Student: A tyrosine sits on one of the target's helices, between a lysine just above it and a methionine next door. The target is a bacterial KilA-N DNA-binding domain-containing protein, and the design is a 72-residue minibinder.

Target: MGDVVNNPDYFENLKDLIVELRGQRVLLDADVAKIYGVETKRINEAVKNNPDKFPAGYIIDLDKAEWDGLKSKFSTSTKGGKVKLPSAFPEKGLYMLATILKSPQAVQATLAIIETFSKS

Starting binder: SSEEMRRELRRLLEKALYMILDGDGLSEEIYREISEFLRKFGLPFTPPDPDSDGVAQFIDFILFAFEEAKKR

Tutor: That is the target's Tyr95. The binder's third helix lies against it, while the first runs along target residues Val107 to Glu115. All structures and effects here come from computation, not experiment. Each mutant is compared with the parent sequence, meaning the best binder so far.

Student: Would the R10I, F66L mutant outcompete the parent sequence?

Tutor: No, plausibly it would lose badly. Binder Arg10 touches target Leu111 and forms a salt bridge with Glu115, while binder Phe66 covers target Ile114. The mutant has no reliable pose. Lost charge or lost bulk could be responsible.

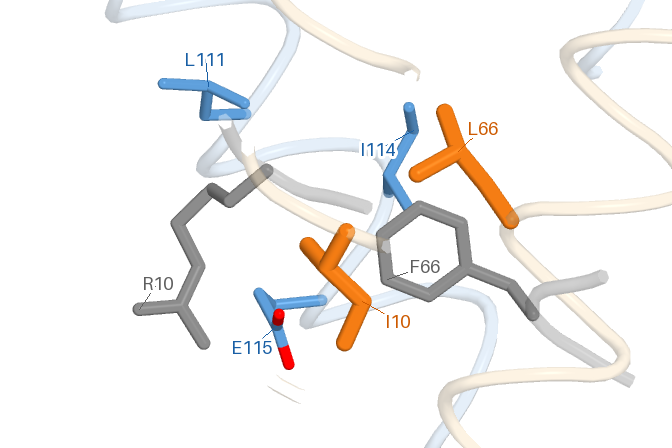
R10I and F66L laid onto the parent's pose near Leu111, Ile114 and Glu115, with old side chains gray, new ones orange and target residues blue. In every panel, a dashed line is a polar contact in that particular model; only those that persist from model to model count as bonds in the text.

Student: Can I order I59V without worrying about losing binding?

Tutor: No, predicted binding drops. Ile59, in the third helix, rests against target Lys92, Tyr95 and Met96. Valine, one carbon smaller, reaches only Tyr95, apparently leaving this patch underfilled.

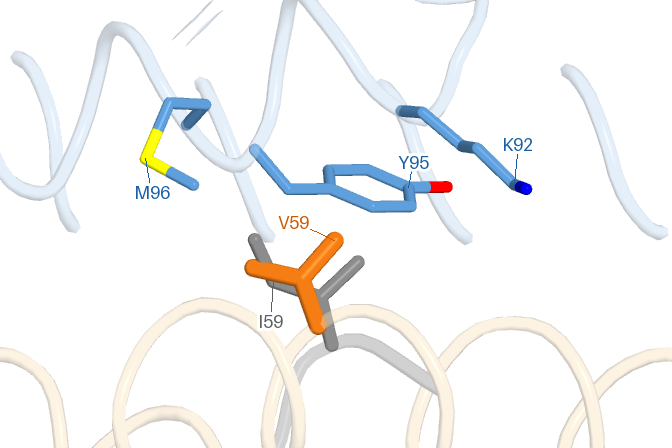
I59V beside target Lys92, Tyr95 and Met96.

Student: Is L13V with I20F an upgrade?

Tutor: Yes, a predicted upgrade, and the new parent sequence. In the first helix, residue 13 shifts from target Thr110 and Ile114 to Leu111, while Phe20 keeps isoleucine's contact with target Thr99. Binder Ile62 also gains target Tyr95. The helices may settle more snugly, but neither mutation can be credited alone.

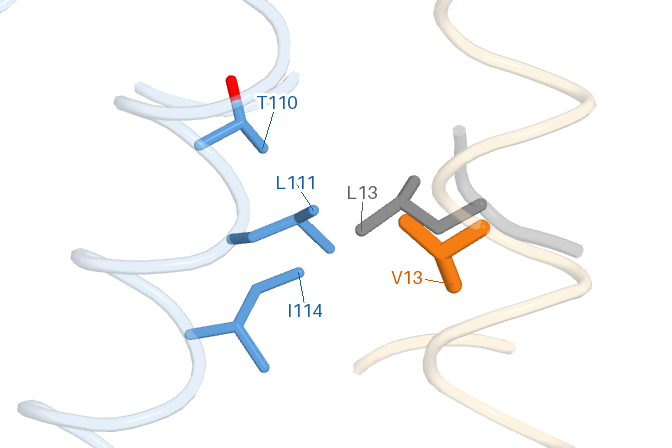
L13V near target Thr110, Leu111 and Ile114.

Student: Would A56L outcompete this parent?

Tutor: Plausibly not; they look evenly matched. Ala56, in the third helix, only grazes target Tyr58, whereas leucine leans on both Tyr58 and Met96. Binder Ile59 gains that tyrosine too, but Val13 loses target Leu111, perhaps offsetting the benefit.

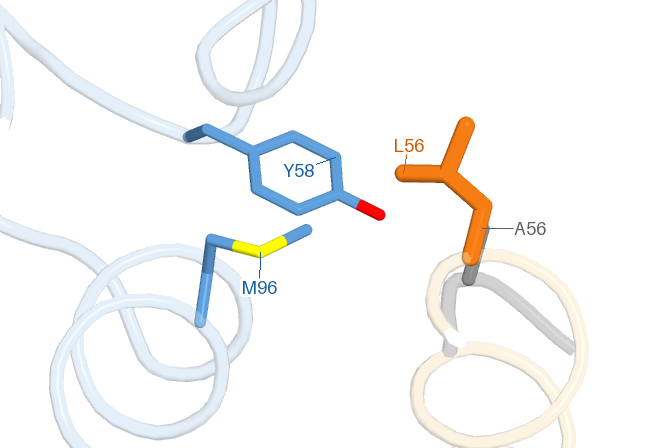
A56L beside target Tyr58 and Met96.

Student: Can I safely order L17D with V55I?

Tutor: No, predicted binding falls sharply, and no trustworthy pose emerges. Binder Leu17 normally lies on target Val107 and Thr110, and binder Val55 on target Met96 and Thr99. Burying aspartate's charge against a greasy surface is the likelier problem, though V55I may contribute.

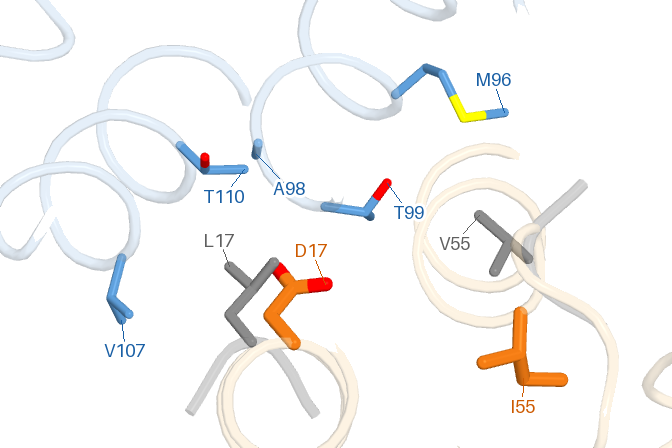
L17D and V55I laid onto the parent's pose near target Met96, Thr99, Val107 and Thr110.

Student: Is I59V an upgrade on the current parent?

Tutor: No, more of a predicted sidegrade. This time valine retains target Lys92, Tyr95 and Met96 and adds Tyr58. The same mutation cost something earlier, so its effect seems to depend on the surrounding binder.

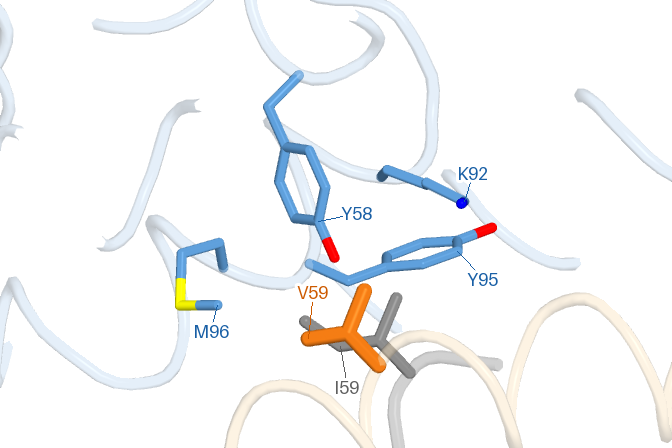
I59V among target Tyr58, Lys92, Tyr95 and Met96.

Student: Would V55M with L63K beat the parent?

Tutor: No, plausibly it would lose by a wide margin. Binder Met55 keeps valine's contacts with target Met96 and Thr99. Leu63, in the third helix, spans target Glu91, Lys92 and Tyr95; lysine forms a salt bridge with Glu91 and still touches Lys92, but leaves Tyr95. The bridge may be poor compensation, though methionine could share the blame.

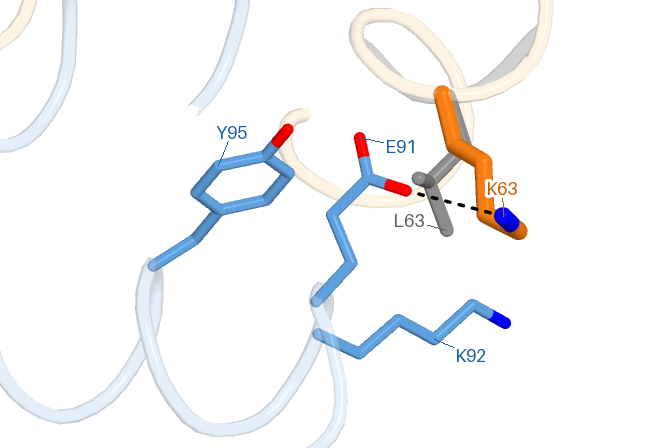
L63K near target Glu91, Lys92 and Tyr95.

Student: Can I order V13A with L17Y and keep binding?

Tutor: No, binding likely drops steeply, and the pose becomes uncertain. Binder Val13 had touched target Leu111, and Leu17 target Val107 and Thr110. Alanine may leave a gap, tyrosine may crowd the surface, or both.

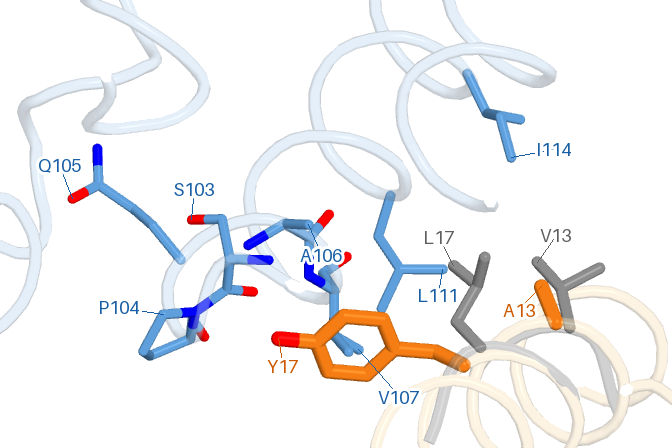
V13A and L17Y laid onto the parent's pose near target Pro104, Val107, Leu111 and Ile114.

Student: Is L63D an upgrade?

Tutor: No, a predicted downgrade. Aspartate still touches target Lys92, but gives up leucine's contact with Tyr95 and brings a negative charge near Glu91. Both repulsion and lost hydrophobic cover probably count.

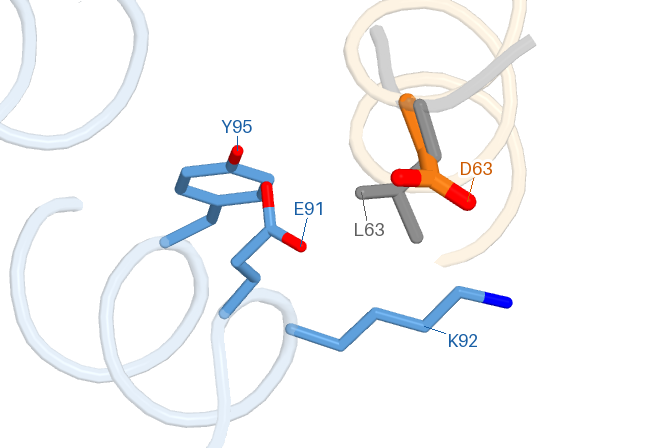
L63D near target Glu91, Lys92 and Tyr95.

Student: Would A56G outcompete the parent?

Tutor: Plausibly not; they look level. Glycine, like alanine, hardly meets target Tyr58. Since leucine is also neutral, this position seems to carry little of the interface.

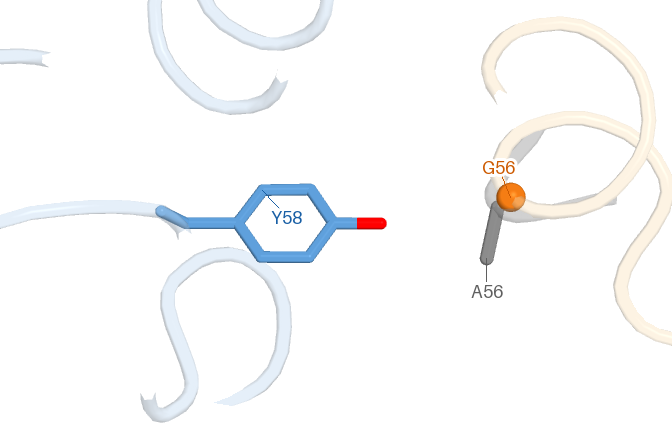
A56G beside target Tyr58.

Student: Is F20Y with I59Y safe to order?

Tutor: No, expect a large loss of binding. Binder Tyr20 stays on target Thr99. Binder Tyr59 touches target Tyr95 and hydrogen-bonds to its backbone and to Thr99, but abandons Lys92 and Met96. Binder Ile62 loses Tyr95, and Leu21 slides from target Pro104 to Val107. A bulky ring may disturb the fit, though the two mutations aren't separated.

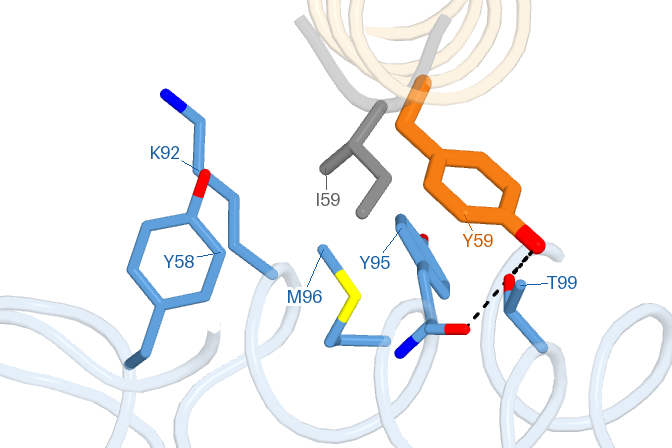
I59Y among target Tyr58, Lys92, Tyr95, Met96 and Thr99.

Student: Is L63H an upgrade?

Tutor: No, a predicted downgrade. Of leucine's partners, histidine keeps only target Lys92. Binder Ile59 gains target Tyr58, but like charges approach: binder Glu67 near target Glu91, and binder Lys70 near target Arg25. Lysine, aspartate and histidine at 63 all lose Tyr95, suggesting that leucine's contact with the ring matters.

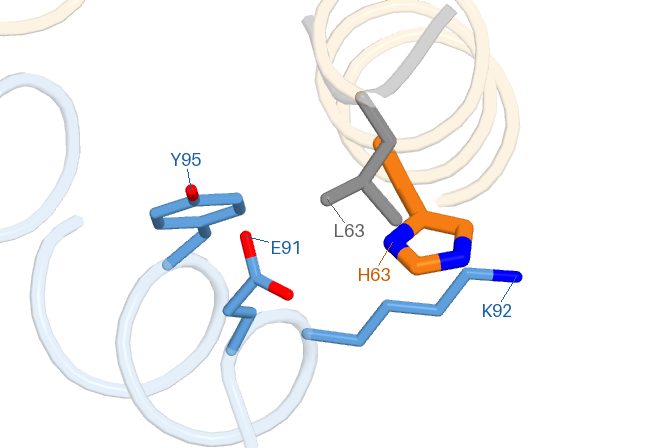
L63H near target Glu91, Lys92 and Tyr95.

Student: Would R10H with A56L outcompete the parent?

Tutor: Plausibly not; it looks like a tie. Binder residue 10 trades its salt bridge with target Glu115 for contact with Leu111. Leu56 reaches target Pro55, Tyr58 and Met96, and binder Ile59 gains Tyr58, while Leu63 loses target Glu91. With A56L neutral alone, Arg10's bridge appears dispensable here.

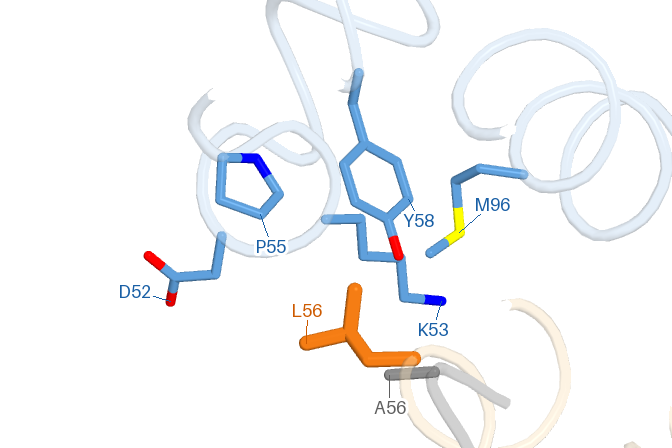
A56L near target Pro55, Tyr58 and Met96.

Student: Can I order D49V without losing binding?

Tutor: Yes, binding should improve by this prediction, so it becomes the parent sequence. Residue 49 lies in a binder loop, with no lasting target contact before or after. Binder Phe20 gains a backbone hydrogen bond to target Lys102, but the contacts don't really explain the improvement.

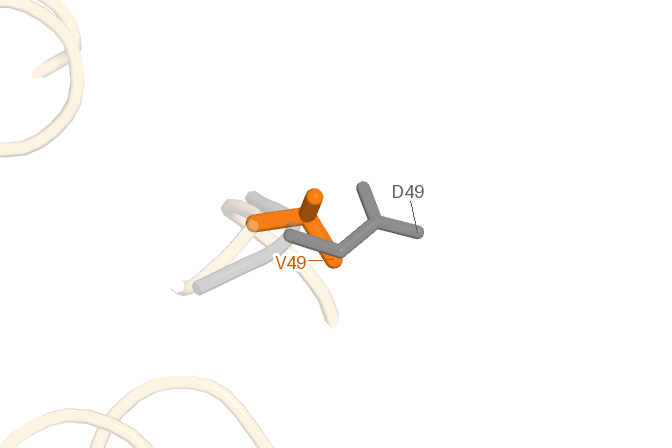
D49V, with no target residue close enough to be drawn.

Student: Is R6I with L21Y an upgrade?

Tutor: No, a major predicted downgrade. In the first helix, Ile6 loses arginine's salt bridge with target Glu115 and hydrogen bond to Ser118. Leu21 fits against the target's Lys102, Ser103 and Pro104; tyrosine instead touches Thr99, Lys102 and Val107 and hydrogen-bonds to Ala98's backbone. Binder Val13 and Glu14 gain packing, but the hydrogen bonds from Glu14 to target Gln108 and Phe20 to Lys102 disappear. Either mutation could be unseating the helix.

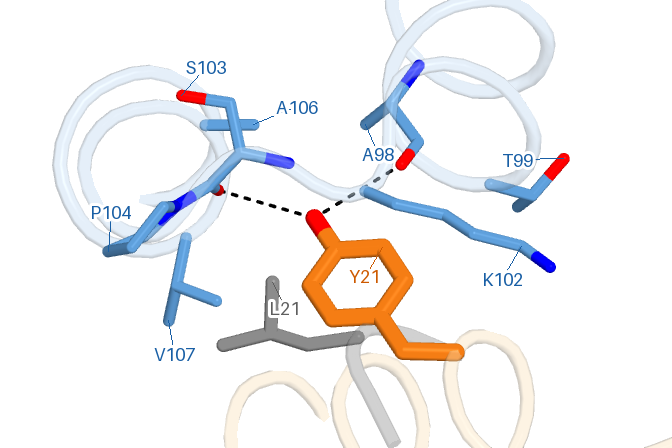
L21Y near target Ala98, Thr99, Lys102, Pro104 and Val107.

Student: Would R6E with E14P beat the parent?

Tutor: No, plausibly it would lose heavily. Binder Glu6 faces target Glu115 with a like charge, replacing the salt bridge. Pro14 keeps target Leu111 but loses the hydrogen bond to Gln108, and proline tends to distort helices. Binder Val13 also leaves Leu111, and Leu21 leaves target Ser103 and Pro104. Both mutations are suspects.

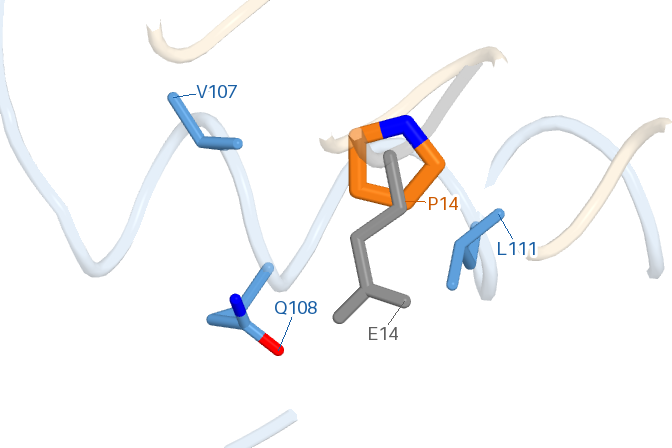
E14P near target Val107, Gln108 and Leu111.

Student: Can I order Y18N without worry?

Tutor: Yes, predicted binding holds steady, though the parent stays unchanged. Binder Tyr18 rests on target Val107, which asparagine merely brushes. Phe20's backbone bond to target Lys102 also goes, so neither contact seems essential.

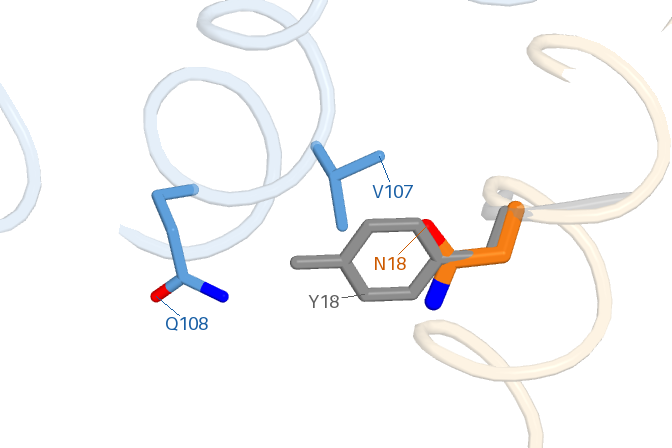
Y18N near target Val107 and Gln108.

Student: Is V55Q with I59V an upgrade?

Tutor: Yes, a predicted upgrade, and it is kept. Binder Gln55 retains valine's packing on target Met96 and Thr99, reaches Lys53, and hydrogen-bonds to Lys53 and Thr99. Val59 keeps target Lys92, Tyr95 and Met96. Binder Phe58 gains Thr99, while Arg6 loses target Ser118. Since I59V alone never helped, glutamine is the likelier contributor, but it isn't tested separately.

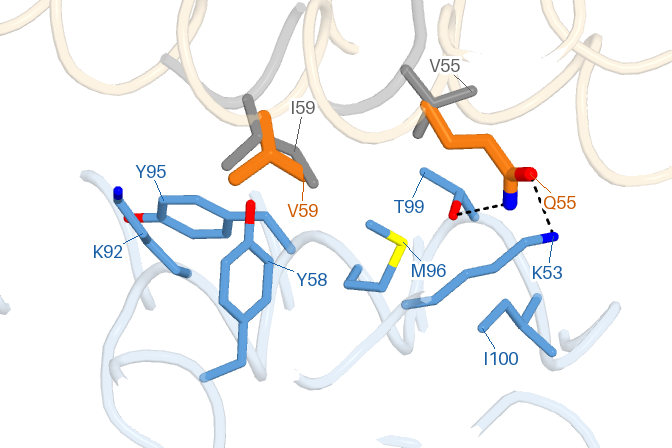
V55Q and I59V near target Lys53, Lys92, Tyr95, Met96 and Thr99.

Student: Which design comes out best overall?

Tutor: That last mutant, carrying L13V, I20F, D49V, V55Q and I59V. It is predicted to be far better than the start, with a confidently modelled interface.

Final binder: SSEEMRRELRRLVEKALYMFLDGDGLSEEIYREISEFLRKFGLPFTPPVPDSDGQAQFVDFILFAFEEAKKR

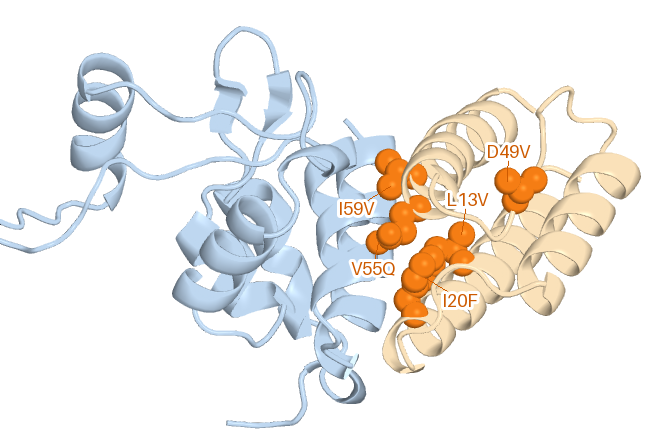
The final complex, with the target pale blue, the binder pale orange and side chains that differ from the start as orange spheres.

Student: So what does this target want from a binder?

Tutor: The predictions favor a hydrophobic core with polar contacts around it. On the third helix, that means leucine at 63 and a compact aliphatic residue at 59 against target Lys92 and Tyr95, supported by Ile62, with Phe66 over target Ile114. Glutamine at 55 appears to suit target Lys53 and Thr99, offering both packing and hydrogen bonds.

On the first helix, they favor Val13, Leu17, Phe20 and Leu21 along the target surface from Thr99 to Leu111, with Arg6 facing Glu115 and Glu14 facing Gln108, although that evidence comes from paired mutations. Binder positions 18 and 56 look tolerant, and valine at 49 helps for unclear reasons.

They argue against charged or polar replacements for Leu63. More tentatively, avoid aspartate at 17, tyrosine at 17, 21 or 59, proline within the first helix, and an acid facing target Glu115.